The chemical problem at this site was one of mixed character. On the target, a DUF86 domain-containing protein from Aeromonadaceae, helices and loops placed nonpolar side chains right beside charged groups and hydroxyls. A binder had to cover the greasy parts while offering partners to any polar groups it took away from water.

Target sequence: MWELDYVHPQQGTTSIDNNGYLSAQQEHLDQCELDLAELQRRLSQAPWSRFEQRAAERTLQLLIKSCIGIAKQWSKQVTGKASNEALTAFNRLTDRQLIQVQIPWRKVVGLRNALVHDYLEVDTDIIRDVIASNYHQPLLEFARQGLIALGSVRSEASQ

Starting binder, a nanobody (VHH) of 122 residues: QVQLVETGGGLVQAGGSLRLSCAASGNISSFNGMGWYRQAPGKQRELVAAILSSGFTFYADSVQGRFTISRDNAKNAVYLQMNSLTPEDTAVYFCNAVLLRRGPGGGPQNYWGQGTQVTVSS

All structures and all effects of mutations described here were computed rather than measured. Numbering runs sequentially along each chain and follows no antibody scheme. Each candidate was made from the current lead, the best design up to that point.

## V to L at position 98

In the binder's CDR3, V98 rested against target S133. The leucine variant was predicted to bind the target far worse. It could not be placed with confidence, so its contacts were unknown. Leucine reaches farther than valine and branches differently, and may not have fitted the space available.

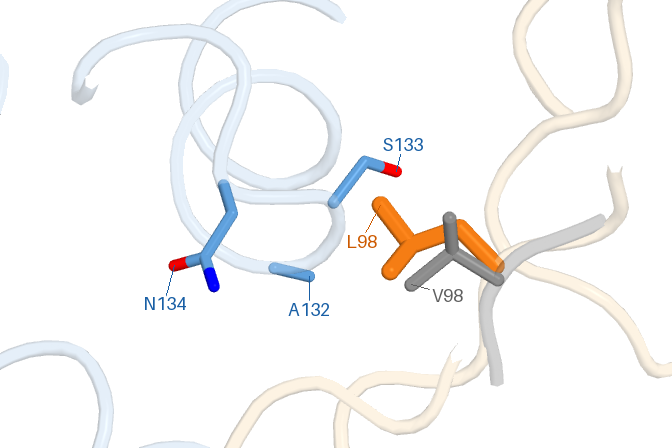
V to L at position 98, laid onto the earlier design's pose, with the old side chain in gray, the new one in orange, and target A132, S133 and N134 in blue. Dashes in these pictures mark polar contacts in a single prediction; the text follows the consensus of the predictions, so the two can differ.

## P to F at position 108

P108, also in CDR3, lay against target Q40 and N134. With phenylalanine in its place, binding was predicted to go down sharply. No reliable binding geometry emerged. Proline restricts the backbone, so one possible cost was a loss of loop shape.

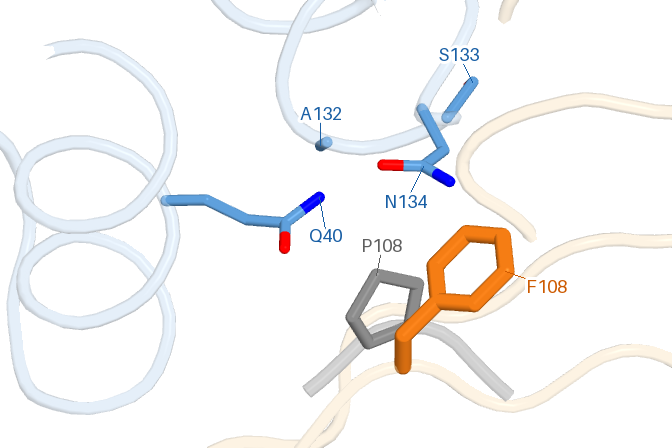
P to F at position 108, with target Q40, A132, S133 and N134.

## G to S at position 103

The backbone of G103 in CDR3 formed hydrogen bonds to the backbone of target S44 and to target Q45. Serine here was expected to leave the strength of the complex about unchanged, and the starting design remained the current lead. S103 only grazed target S44. The contacts did not explain why losing those bonds cost so little.

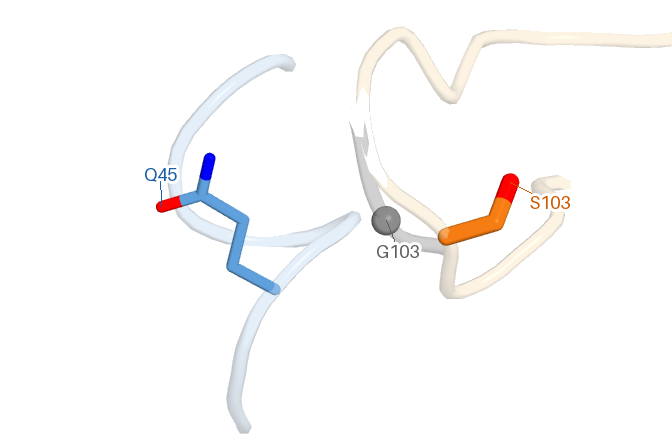
G to S at position 103, with target Q45.

## N to R at position 32

In CDR1, N32 hydrogen-bonded to target D129 and touched target A132. The predicted effect of arginine on binding was strongly negative. R32 formed a salt bridge with target D129, kept the A132 contact and made a backbone hydrogen bond to target S133, but it also came close to target R128. Elsewhere, binder S54 gained contacts with target D125 and D129, while binder L52 lost target I126. Repulsion between the arginines and the lost packing may have outweighed the gains.

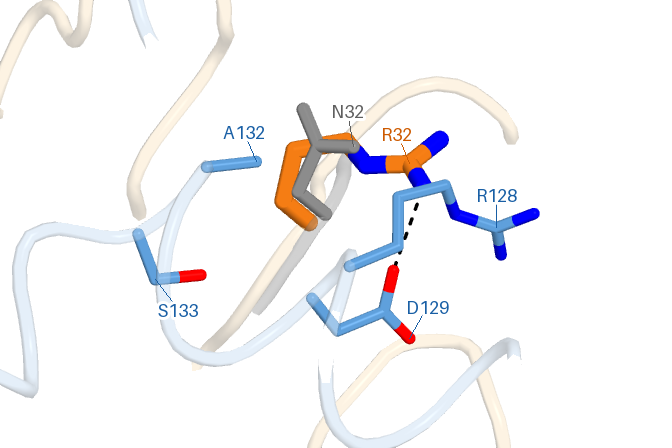
N to R at position 32, with target R128, D129, A132 and S133.

## F to M at position 58

F58 in CDR2 sat against target P104, K107 and Y135. With methionine there, predicted affinity was raised relative to the current lead, and the mutation was carried forward. M58 touched the same residues, and binder D61 lost its contact with target P104, so the contacts alone did not explain the gain. A flexible nonpolar chain may have followed this surface better than a rigid ring.

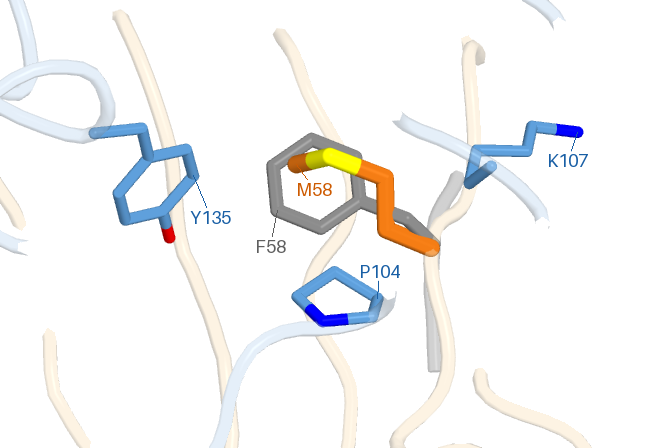
F to M at position 58, with target P104, K107 and Y135.

## L to Y at position 100

L100 in CDR3 covered a patch formed by target L43, S44 and A132. The tyrosine variant bound far worse in the prediction. Y100 kept those contacts, reached target Q40, and hydrogen-bonded to the target backbone at Q40 and S44. Nothing in these contacts accounted for the loss, although the larger ring may have strained the fit. Extra contacts did not guarantee a better design.

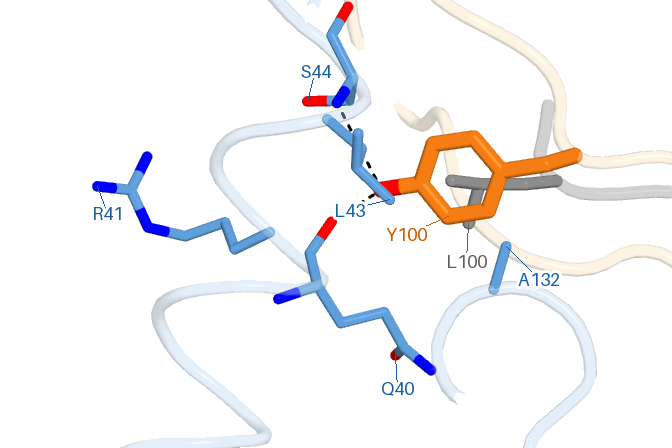
L to Y at position 100, with target Q40, R41, L43, S44 and A132.

## S to H at position 53

In the current lead, S53 of CDR2 hydrogen-bonded to target R128 and D129, and its backbone also bonded to D129. On substitution with histidine, binding was predicted to stay roughly flat, and serine was retained. H53 made only glancing contact with both residues. Hydrogen bonds to charged groups compete with water, which might explain why their net worth here appeared small.

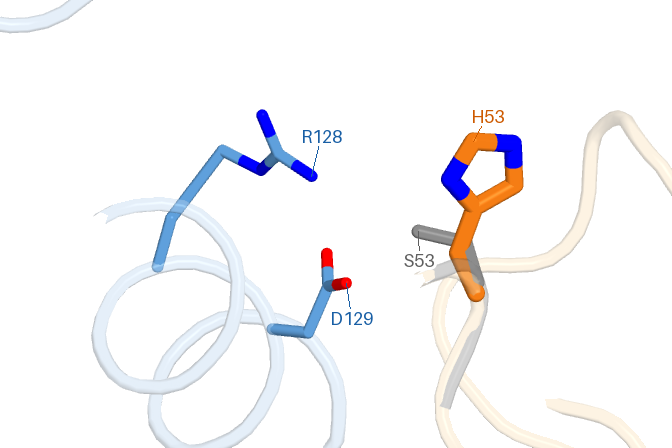
S to H at position 53, with target R128 and D129.

## F to H at position 56

The ring of F56 in CDR2 leaned on target K107 and I126. Histidine was expected to weaken the complex greatly. The prediction gave no trustworthy arrangement of the two proteins. Isoleucine and the hydrocarbon stem of lysine offer a nonpolar surface, which probably suited phenylalanine better than a smaller, more polar ring.

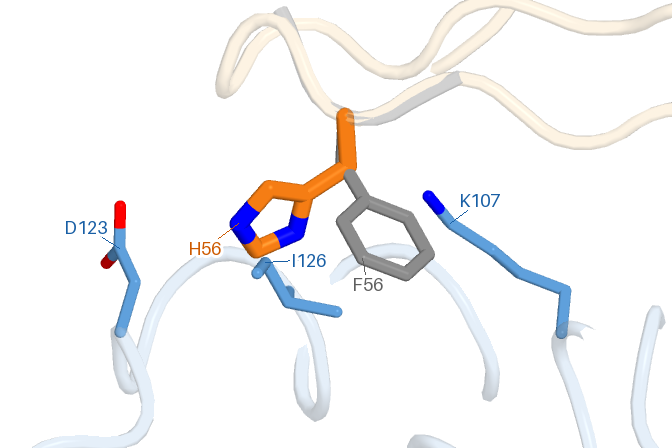
F to H at position 56, laid onto the earlier design's pose, with target K107, D123 and I126.

## G to S at position 33

G33 in CDR1 met the target through a backbone hydrogen bond to S133. The computed effect of serine on binding was positive, and this candidate, which also carried M58, became the current lead. S33 hydrogen-bonded to target S133 and Y135 and nestled against that tyrosine. The likely benefit was a small side chain that filled spare room and brought a hydroxyl to two target residues bearing hydroxyls of their own.

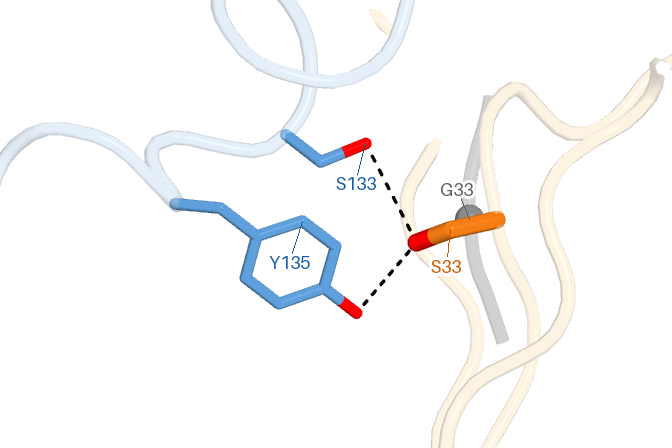
G to S at position 33, with target S133 and Y135.

## P to L at position 108

This mutation put an aliphatic chain where the binder's proline touched target Q40 and N134. Relative to the current lead, modelled affinity was greatly lowered. L108 contacted target A132 instead, while binder R102 gained contacts with target Q45 and A46. Changes at both positions suggested that CDR3 had shifted without proline's restraint.

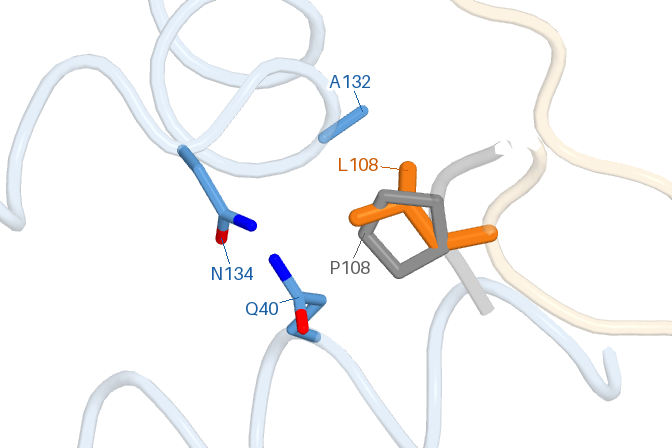
P to L at position 108, with target Q40, A132 and N134.

## P to A at position 108

Here a small side chain replaced the same proline beside target Q40 and N134. The alanine variant was predicted to bind far worse, and it had no dependable placement on the target. Bulk alone could not explain losses with phenylalanine, leucine and alanine alike. The simpler inference was that proline's ring mattered, through its shape or its hold on the backbone.

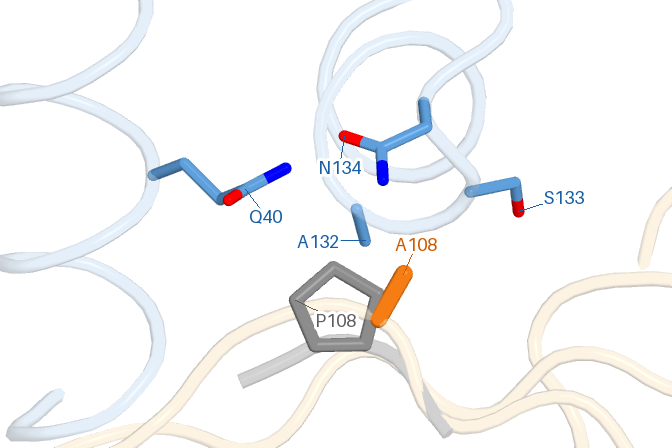
P to A at position 108, laid onto the earlier design's pose, with target Q40, A132, S133 and N134.

## S to R at position 30

S30 in CDR1 had no consistent contact with the target. With arginine introduced, binding was expected to stay about level, and the mutation was not kept. R30 found no lasting partner either. Its added length and charge probably mattered little because the position lay outside the interface.

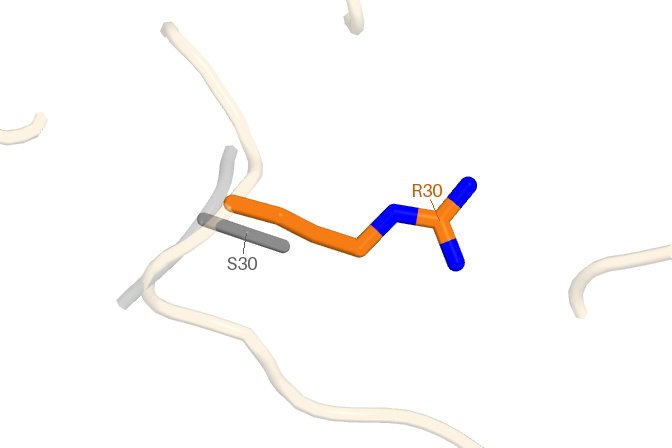
S to R at position 30, with no target residue near enough to be drawn.

## L to Y at position 52

L52 in CDR2 was tucked against target I126, D129 and Y135. Tyrosine was expected to weaken the complex severely. The variant's position on the target was too uncertain for contacts to be read. A long, rigid aromatic side chain may have been unable to occupy a space that fitted leucine.

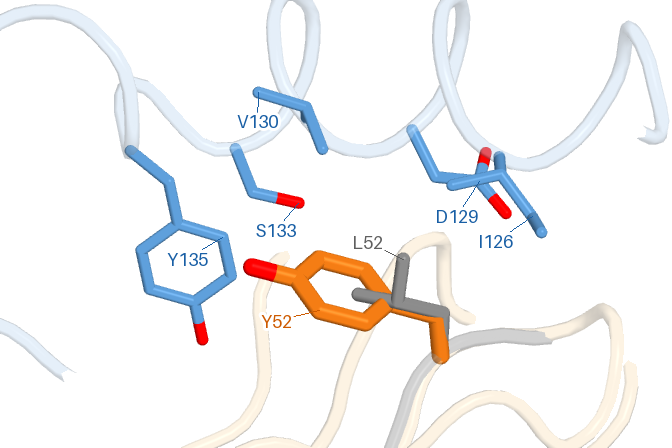
L to Y at position 52, laid onto the earlier design's pose, with target I126, D129, V130, S133 and Y135.

## A to N at position 50

The small side chain of A50 in CDR2 touched target Y135. The predicted effect of asparagine on binding was negative, so alanine stayed. N50 still touched that tyrosine but gained no hydrogen bond to the target. Partly burying an amide without a partner could have cost more than burying a methyl group.

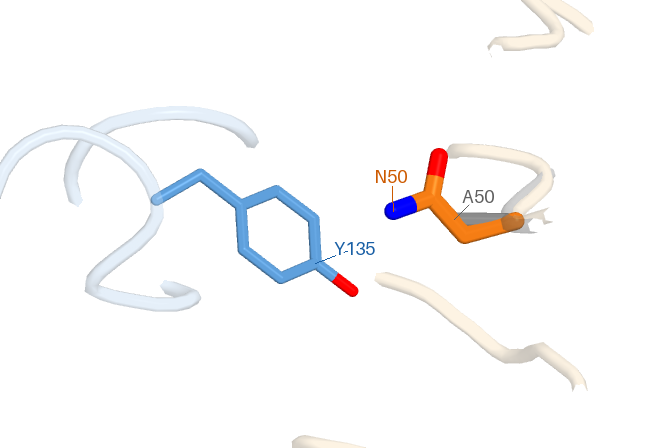
A to N at position 50, with target Y135.

## Y to E at position 59

Y59 in CDR2 only brushed target P104. With glutamate, predicted affinity rose above that of the current lead, and E59 was carried forward with S33 and M58. It formed a salt bridge with target K107. Binder T57 added a hydrogen bond to the same lysine, while binder F56 lost contact with it. Binder D61 gained packing against target W105 and a hydrogen bond to the backbone of target R106. The charge pair probably helped both directly and by settling the neighboring stretch of binder against the target.

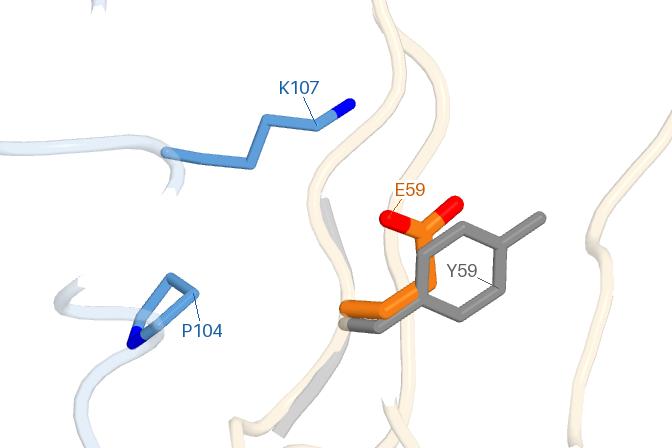
Y to E at position 59, with target P104 and K107.

## L to P at position 52

Proline replaced the binder leucine that spanned target I126, D129 and Y135. This variant was predicted to bind worse and was not kept. P52 retained only the D129 contact. Binder S54 picked up contacts with target D125, I126 and D129, but binder N32 lost its hold on D129, and binder S33 lost its hydrogen bond to target S133. As with tyrosine, leucine's fit was apparently hard to replace, and here the disturbance seemed to spread into CDR1.

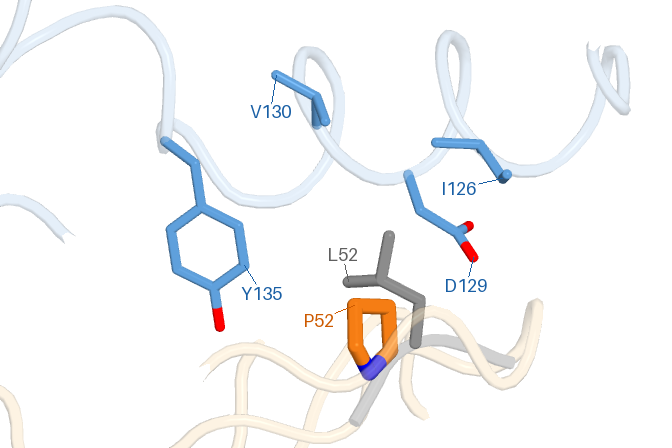
L to P at position 52, with target I126, D129, V130 and Y135.

## The resulting design

The best design combined G to S at position 33, F to M at position 58 and Y to E at position 59. It was predicted to bind far better than the starting nanobody, and its interface was modelled with confidence.

Final sequence: QVQLVETGGGLVQAGGSLRLSCAASGNISSFNSMGWYRQAPGKQRELVAAILSSGFTMEADSVQGRFTISRDNAKNAVYLQMNSLTPEDTAVYFCNAVLLRRGPGGGPQNYWGQGTQVTVSS

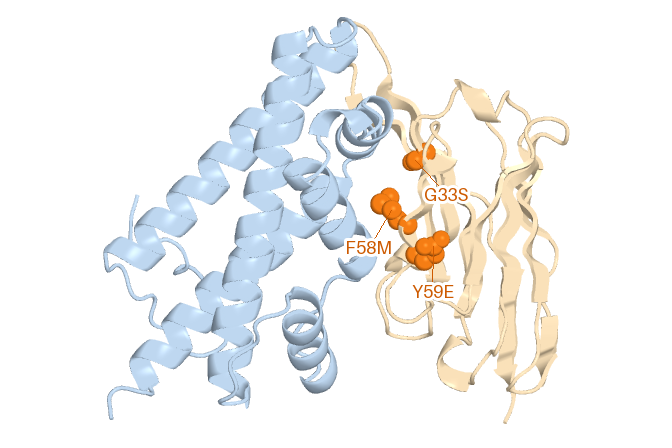
The whole final complex, with the target in pale blue, the binder in pale orange, and the mutated side chains S33, M58 and E59 as orange spheres.

## What the predictions favored

Around target I126 and Y135, the predictions favored well-fitted nonpolar side chains from CDR2: a small alanine at 50, leucine at 52, phenylalanine at 56, and a flexible methionine at 58, which also reached target P104. Polar groups were favored where they found suitable partners: binder N32 at target D129, binder S33 at target S133 and Y135, and the acidic binder E59 at target K107. In CDR3, the preferred residues were a compact V98 against target S133, an aliphatic L100 over target L43, S44 and A132, and a rigid P108 beside target Q40 and N134.

Binder positions 30, 53 and 103 each tolerated the one substitution tried, without benefit. The predictions argued against larger side chains at 52, 98 and 100, proline at 52, more polar residues at 50 and 56, an arginine at 32 close to target R128, and giving up the proline at 108.